Editing a minibinder against a Chryseobacterium peptidase-domain protein

The target is the peptidase S24/S26A/S26B/S26C domain-containing protein from Chryseobacterium.

Target sequence: MILKKAENIYSEIEFFPVKKEGERYYVELHDDIANGFPSPAEDFSGKRISLDEKFLSKPDATFIGKAKGLSNFPFIMPGDYMIIRSDLEATHGDLAVVYISGEGFSAKRIDLDKNCLIPLNKDFPEISIGADEIVEIRGIVKTVFRDITTLDF

Starting minibinder: MKKVKLMIINGPFKIYSAEVPESEAKKIGEEIMEKIKEKAKEAEDPSDIEVEIGGEKYEINYANKPFYDIEEIENQ

Backbone model:
């Protein structure tokens, strides 16, 4: 049997891999300026941070997702980016990327008390986790970020 | 015999599929997952393993918790 590489499965999320390439850029933390040089923030050694080190520290277990649709509106809007960790354990209240057989990938809040998956938009239905349905938690959403330049003031 | 789409899903970027007889799809999926599990046990780096299926080699990142699913084929 020969397996073919498939096109992307239907999804409320457009996915992007993390590549371990290129140079890092560092940003100085403002706290050191506010207190002169002896600062409570001196534990931020070197007073610099790389966004890659902060958000992409495990590239082999990290995906980037771009949200589509309105199932998590207004908390996550179409075009928002998500940083997703596949190595973290899901806990109650987490926002997770889930695979649902027949529906594909989406983001849902995990409710372990009700044993269901909840879209953040109340206009969308909750999904009960049942014995006959494949529901796979594929990662935990750690960060949502948005390009503000697309907003219409 | 009716065919279905067997998918091996290893994160959203590594999706492999084949059309297989419906009556065999679960068995084939489980056999493939067992091969992946065995290769991951042998690997020094389970995030970059190679699994042979039907004489062909496939890249798997086991840290992304590979799984299989079975999907109906339209127009049968």
């Amino acid at each position: 049997m020969i397996l073919k590489k498939a096109e992307n499965i239907y999804s409320e999320i457009e996915f992007f891999p993390v590549k371990k390439e290129g140079e890092r850029y560092y940003v100085e933390l403002h706290d050191d300026i506010a207190n002169g040089f002896p600062s409570p923030a001196e534990d931020f050694s070197g007073k610099r941070i790389s966004l890659d080190e902060k958000f992409l520290s495990k590239p082999d277990a990290t995906f980037i997702g771009k949200a589509k649709g309105l199932s998590n509106f207004p908390f996550i809007m179409p075009g928002d980016y998500m940083i997703i960790r596949s190595d973290l354990e899901a806990t109650h209240g987490d926002l997770a990327v889930v695979y649902i057989s027949g529906e594909g990938f989406s983001a849902k809040r995990i409710d372990l008390d009700k044993n269901c998956l909840i879209p953040l938009n109340k206009d969308f239905p909750e999904i009960s986790i049942g014995a006959d349905e494949i529901v796979e938690i594929r990662g935990i959403v750690k960060t949502v970020f948005r390009d503000i330049t697309t907003l219409d003031f | 015999m009716k065919k279905v789409k067997l998918m091996i899903i290893n994160g959203p970027f590594k999706i492999y599929s084949a059309e297989v007889p419906e009556s065999e799809a679960k068995k084939i999926g489980e056999e493939i997952m067992e091969k992946i599990k065995e290769k991951a046990k042998e690997a020094e780096d389970p995030s970059d393993i190679e699994v042979e299926i039907g004489g062909e080699k496939y890249e798997i990142n086991y840290a992304n918790k590979p799984f299989y699913d079975i999907e109906e084929i339209e127009n049968q």

All the structures and binding outcomes that follow are computed, and none comes from an experiment.

1. Problem: The parent sequence, meaning the best design so far, is initially the starting minibinder. What happens when it takes G11Y in a loop, with F67H and I70Q in strand 5? Solution: The candidate is a poorer predicted binder and is dropped. It cannot be placed reliably on the target, so only the old contacts offer clues. Binder Phe67 rests against target Tyr99, Glu136 and Arg138, while Gly11 and Ile70 graze target Arg138 and Ser101, respectively. A polar histidine may suit that surface less well, or tyrosine may crowd the loop, but the effects cannot be separated.

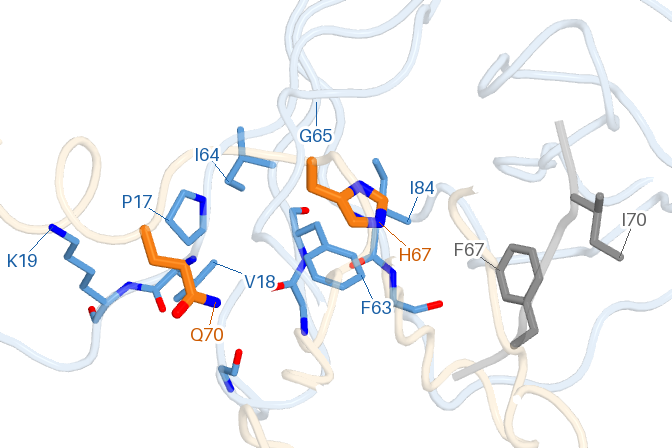
F67H and I70Q, overlaid on the parent's pose near target residues including Pro17, Phe63 and Ile84, with old side chains gray, new ones orange and target residues blue. In every panel, a dashed line is a polar contact in that particular model; a bond that most other predictions lack is treated as absent in the text.

2. Problem: What does removing a loop side chain with N64G do? Solution: The candidate ranks about the same, and the parent sequence stays. Binder Asn64 hydrogen-bonds to target Ser86 and, through its backbone, to target Arg138. Glycine keeps only the backbone bond, suggesting that the bond to Ser86 is dispensable here.

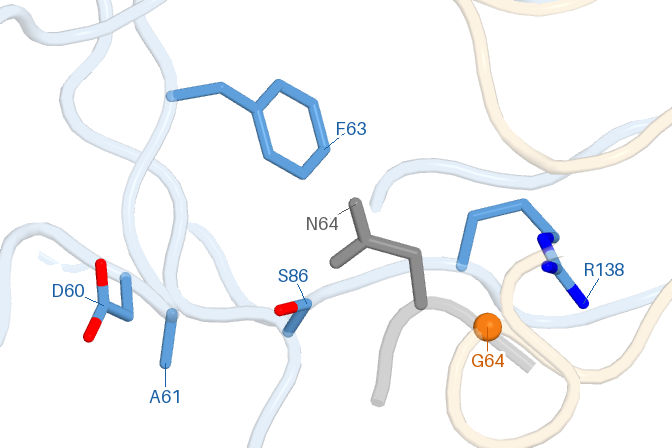
N64G beside target Asp60, Ser86 and Arg138.

3. Problem: How does the binder fare with A18F in strand 2, E56D in strand 4 and the loop edit N64I? Solution: Predicted affinity hardly moves, so none is kept. Binder Ile64 trades hydrogen bonds for packing against target Ala61, Phe63 and Ser86. Position 18 switches from target Met1 to Leu3, and position 56 loses a faint touch on target Ile2. The binder also shifts, losing the backbone bond from its Ile15 to target Ala6 and gaining one from its Glu19 to target Lys4. Gains and losses may cancel.

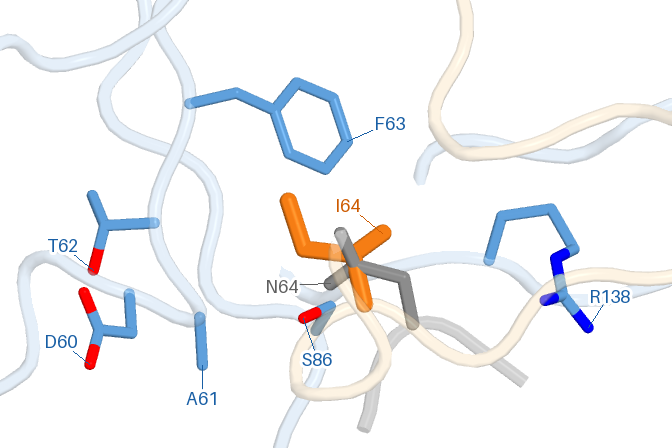
N64I with target Ala61, Phe63 and Ser86.

4. Problem: Suppose I8F puts an aromatic ring in strand 1. What follows? Solution: The modelled interaction is about as strong as before, and the edit is left behind. Both side chains only brush target Leu3. Contacts appear elsewhere, including binder Ile15 with target Phe105, but the ring itself finds no new surface to cover.

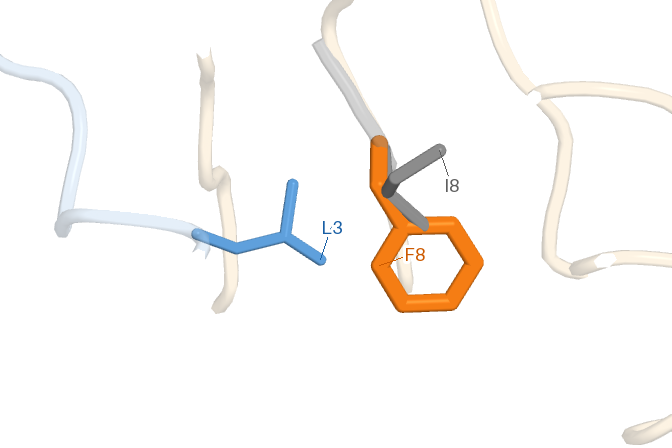
I8F next to target Leu3.

5. Problem: What is the effect of S17F in strand 2? Solution: The candidate ranks level with the parent sequence, which stands. Binder Ser17 pairs backbone to backbone with target Lys4. Phenylalanine preserves that bond and lies along target Lys4, Lys5 and Ala6, a lysine-rich stretch that probably offers a hydrophobic ring little shelter.

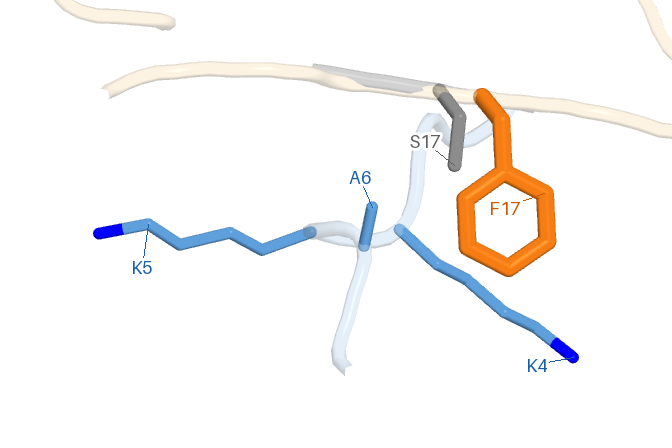
S17F alongside target Lys4, Lys5 and Ala6.

6. Problem: And if S17H puts a smaller, polar ring at the same site? Solution: Predicted binding is essentially unchanged, so serine remains. Binder His17 keeps the backbone bond to target Lys4 and leans on that residue and Ala6. The main-chain pairing apparently accepts either ring.

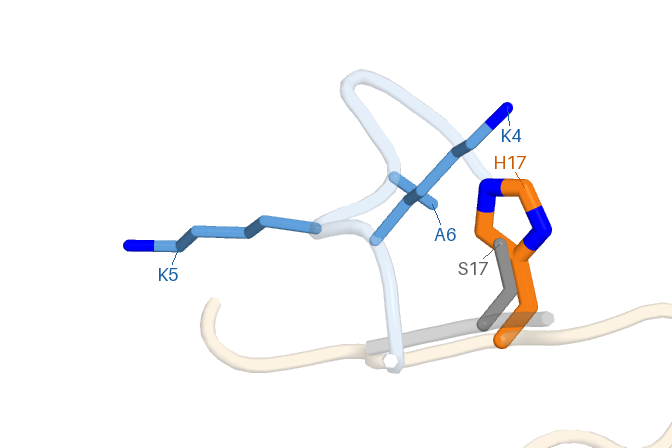
S17H alongside target Lys4, Lys5 and Ala6.

7. Problem: How does exchanging a loop lysine for tryptophan, K65W, turn out? Solution: The modelled interface neither improves nor deteriorates, and the edit is not adopted. Binder Lys65 makes a backbone hydrogen bond to target Arg138, whereas Trp65 rests against that arginine. Aromatic rings often pair well with arginine, but here the packing may merely make up for the lost bond.

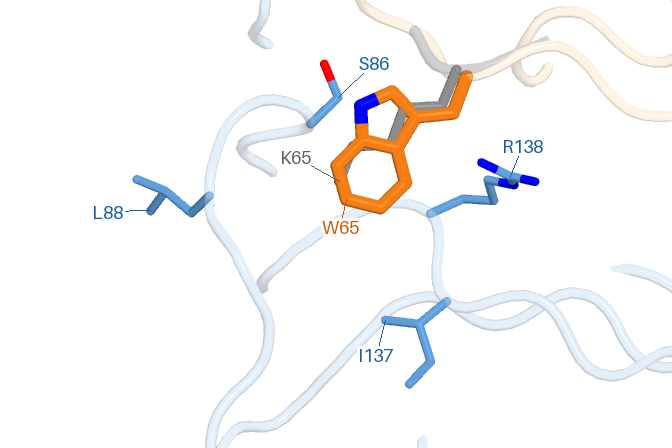
K65W near target Ser86, Ile137 and Arg138.

8. Problem: Take F13Y and S17Y in strand 2, plus I70N in strand 5. Where does this candidate rank? Solution: It ranks worse and is discarded, with no trustworthy bound arrangement to inspect. In the parent sequence, Phe13 nestles among target Phe15, Phe16, Pro17 and Phe63, where an added hydroxyl could be costly to bury. Binder position 17 has already tolerated rings, making it a less likely cause. Asparagine at 70 might also unsettle its strand, so the explanation remains open.

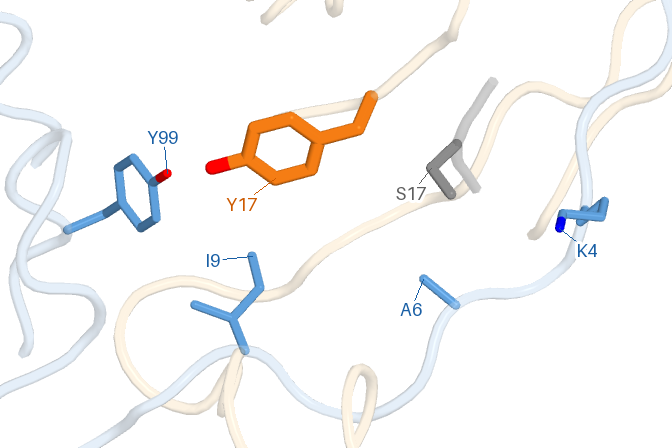
S17Y, overlaid on the parent's pose, with target Lys4, Ala6, Ile9 and Tyr99.

9. Problem: What does a negative charge in strand 2, from S17E, do? Solution: Predicted affinity stays about the same, as does the choice of parent sequence. Binder Glu17 retains the backbone bond to target Lys4 and touches target Ala6, but no salt bridge appears. A nearby lysine does not guarantee a useful charge pair.

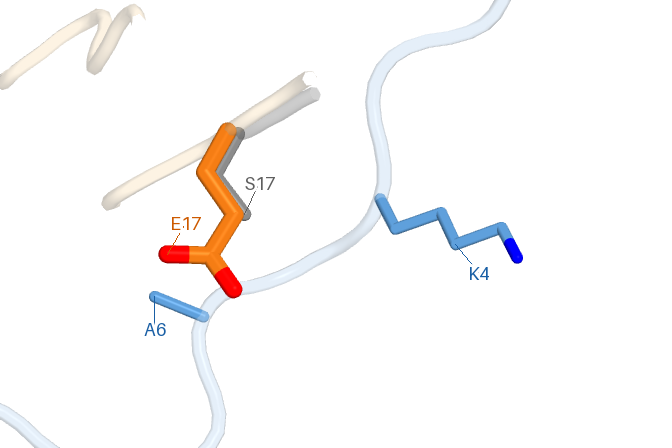
S17E with target Lys4 and Ala6.

10. Problem: What comes of combining F13I and I15L in strand 2 with Y68N in strand 5? Solution: The modelled interaction gets weaker, and all three are set aside. The binder's placement is too uncertain to give new contacts. Previously, its Phe13 occupies the target's aromatic patch, and its Ile15 touches target Ala6 and Ile9, with a backbone bond to Ala6. Binder Tyr68 has no lasting target contact but may support the fold. Disturbed packing or a less stable strand could each account for the loss.

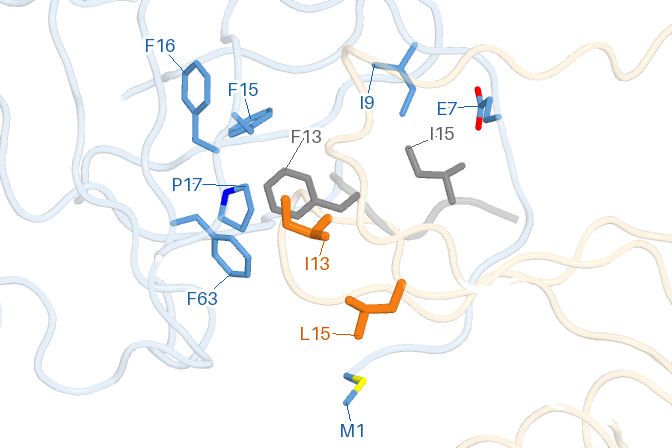
F13I and I15L with target Ile9, Phe15, Phe16, Pro17 and Phe63.

11. Problem: How does the design respond to I70L in strand 5? Solution: It is an equally good predicted binder, near enough, and Ile70 stays. Either isomer only skims target Ser101. Binder Asp69 gains contact with target Ile134 while binder Lys65 loses its backbone bond to target Arg138, possibly an even trade.

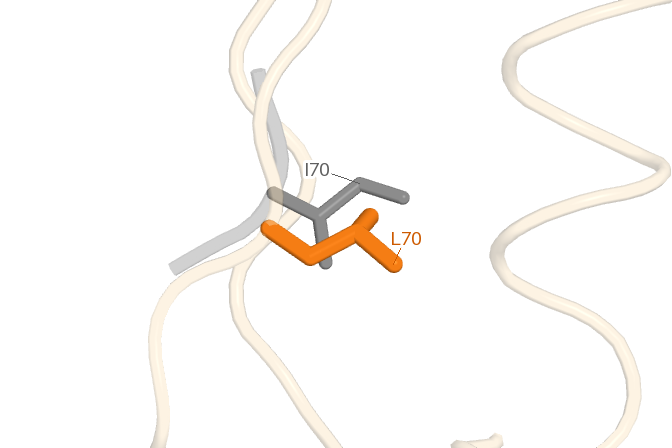
I70L, with no target residue near enough to draw.

12. Problem: Now F13I comes with Y16M in strand 2 and K65D in a loop. What is the result? Solution: The ranking holds steady, and nothing is carried forward. Binder Ile13 still reaches target Phe16, Pro17 and Phe63, though not Phe15. Met16 loosens the binder's contact with target Leu3 and Lys5, and Asp65 keeps the backbone bond to target Arg138 despite the reversed charge. Since F13I is tolerated here, the loss in candidate 10 probably involves its companion edits.

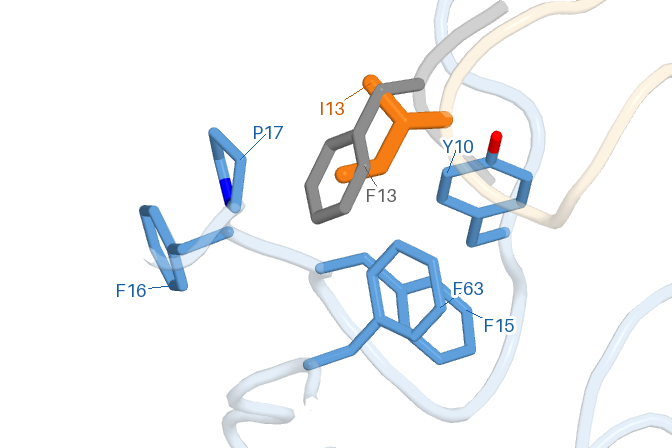
F13I among target Phe15, Phe16, Pro17 and Phe63.

13. Problem: What happens when A18W greatly enlarges a side chain in strand 2? Solution: Modelled binding is much as before, so alanine is retained. Binder Trp18 meets target Leu3, Lys4 and Lys5 instead of Met1. The binder shifts, and its backbone bond to target Ala6 passes from Ile15 to Ser17. This end of the target seems to accept alternative pairings without much preference.

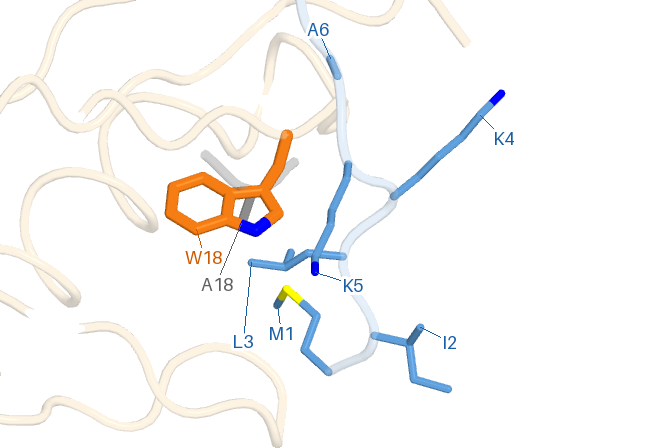
A18W beside the target segment from Met1 to Ala6.

14. Problem: How does I32Y, in the binder's first helix, compare? Solution: It ranks alongside the parent sequence and does not replace it. Binder Ile32 only grazes target Met1 and Leu3, whereas tyrosine settles against Leu3. Binder Val20 and Glu56 also pick up target Met1 and Ile2, respectively. Again, extra contact with the target's N-terminal segment brings no evident benefit.

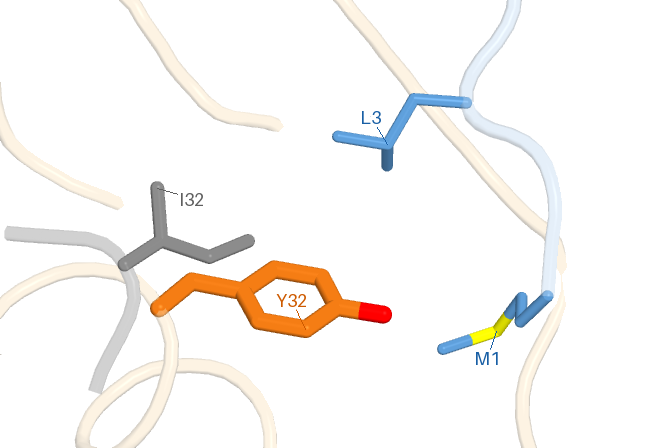
I32Y with target Met1 and Leu3.

15. Problem: What does A63I, a larger branched side chain in a loop, do? Solution: Predicted affinity is far higher, and this candidate becomes the parent sequence. Binder Ala63 scarcely reaches target Ser86, but Ile63 fits against target Ala61 and Asp87 and makes a backbone hydrogen bond to Ser86. Isoleucine plausibly fills spare space and steadies the loop. Elsewhere, binder Ile8, Ile9 and Tyr16 gain target Leu3, Phe105 and Lys4, respectively. Each of those contacts also appears in candidates that rank no better, which points to the loop as the source of the gain.

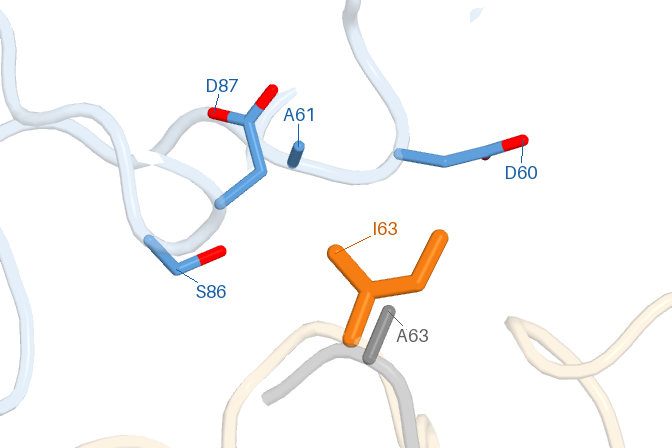
A63I with target Asp60, Ala61, Ser86 and Asp87.

16. Problem: With Ile63 in place, what follows from M7F in strand 1, K14L in strand 2 and F67L in strand 5? Solution: The modelled interface improves, and all three join the parent sequence. Binder Phe7 keeps methionine's contact with target Ile9 and adds target Tyr99. Leu14 reaches target Ile9, where lysine had no steady partner, and Leu67 preserves the contacts with target Tyr99, Glu136 and Arg138. As the binder shifts, its Gly11 gains a backbone bond to target Arg138, while its Ile15 leaves target Ala6. Fuller hydrophobic cover of target Ile9 and Tyr99 is a reasonable explanation, though no edit can be credited alone.

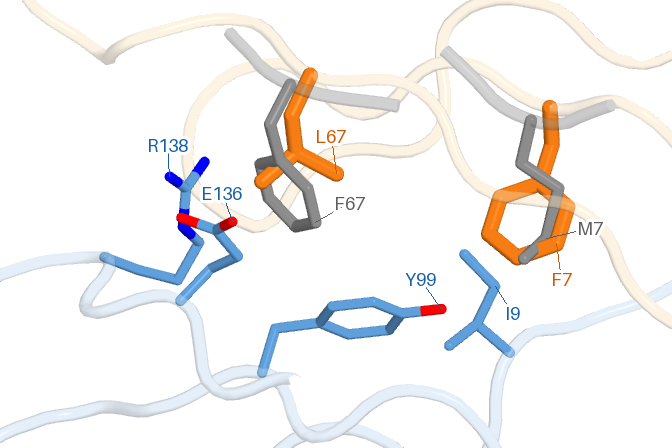
F67L and M7F with target Ile9, Tyr99, Glu136 and Arg138.

17. Problem: How do three loop edits, G11V, S47R and K65Q, play out? Solution: The candidate is a far poorer predicted binder and is rejected. Its new contacts look attractive: binder Val11 touches target Phe15, Phe63, Phe105 and Arg138, Arg47 replaces a hydrogen bond to target Asp60 with a salt bridge, and Gln65 adds packing to its backbone bond with target Arg138. Binder Asp45 also escapes the like charge of target Asp60. However, the binder moves, position 11 loses its backbone bond to target Arg138, and binder Phe13 parts from target Phe63. Valine may wedge into a space suited to glycine, although the other edits could share the blame.

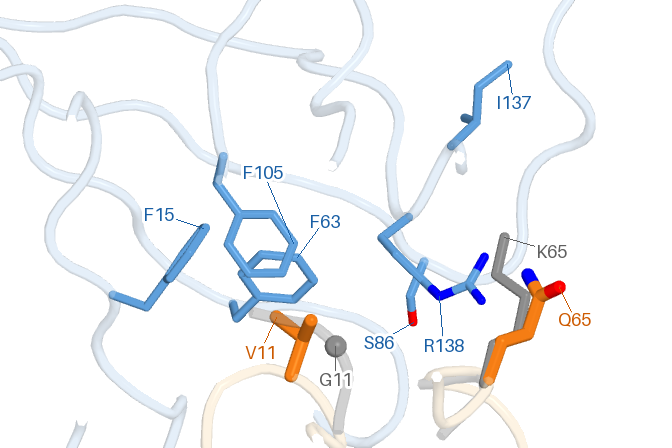
G11V and K65Q with target Phe15, Phe63, Phe105 and Arg138.

18. Problem: What does reversing a charge in strand 4 with K57E bring? Solution: Predicted affinity shows no real change, and the parent sequence is kept. Neither lysine nor glutamate at binder position 57 engages the target consistently, which probably explains the indifference.

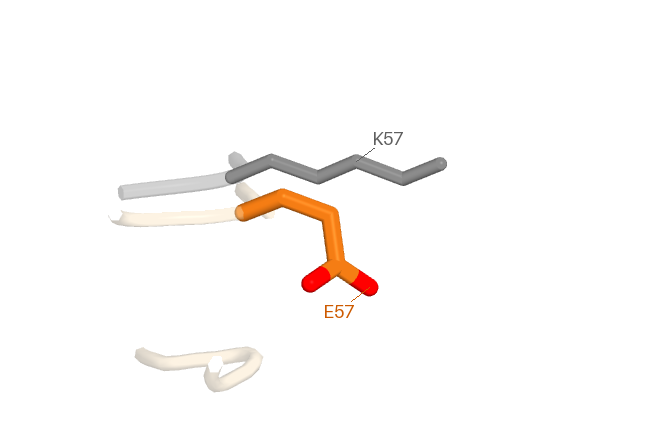
K57E, with no target residue within drawing distance.

19. Problem: How does E56T, also in strand 4, fare? Solution: The candidate ranks about the same, so the edit is not taken up. Binder Glu56 has no persistent target contact in this parent sequence, and threonine only brushes target Ile2, apparently too lightly to matter.

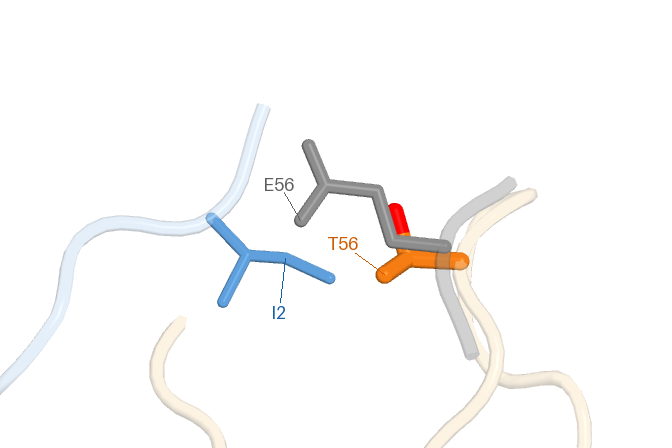
E56T near target Ile2.

The best design overall is candidate 16, which carries M7F, K14L, A63I and F67L. It ranks far better than the start, and its interface is predicted with confidence.

Final sequence: MKKVKLFIINGPFLIYSAEVPESEAKKIGEEIMEKIKEKAKEAEDPSDIEVEIGGEKYEINYINKPLYDIEEIENQ

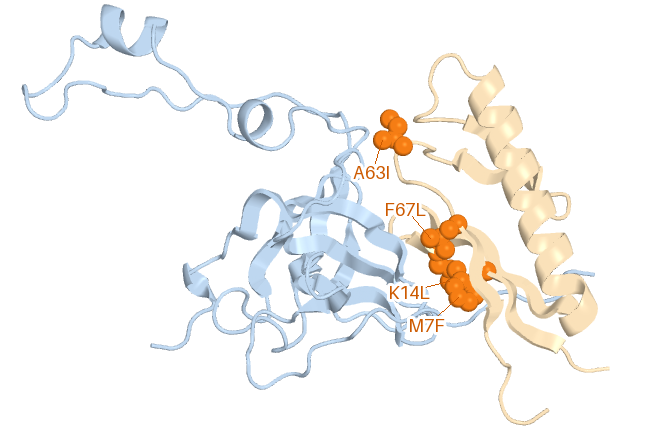
The final complex, with the target pale blue, the binder pale orange and side chains that differ from the start as orange spheres.

What, then, does this target want from a binder? The predictions most clearly favor isoleucine over alanine at binder position 63, the only edit to give a large gain alone. Its contact with target Ala61 persists in the final model. They also favor hydrophobic cover in two areas. Binder Phe7, Ile9, Leu14 and Leu67 together cover target Ile9, Tyr99 and Phe105, although the edits at 7, 14 and 67 are supported only as a group. Binder Pro12 and Phe13 meet the aromatic patch around target Phe15 and Phe63, and isoleucine can serve at 13 in at least one combination.

Polar contacts complete the modelled interface. The backbones of binder Gly11 and Lys65 bond to target Arg138, binder Ser47 and Asn61 to target Asp60, and binder Asp69 to target Tyr99 and Ser101. Binder Asn64 bonds to target Ser86, but positions 64 and 65 accept quite different side chains in the starting design.

The predictions favor leaving glycine at binder position 11, since both candidates that enlarge it rank worse. Combinations that put more polar residues at 13, 67, 68 or 70 also fare badly, although none of these losses is traced to a single edit. Added bulk facing the target's N-terminal segment earns nothing in predicted affinity, and neither do charge edits at binder positions 56 and 57. New contacts deserve caution when they come at the cost of the bond to target Arg138 and the existing fit against the aromatic patch.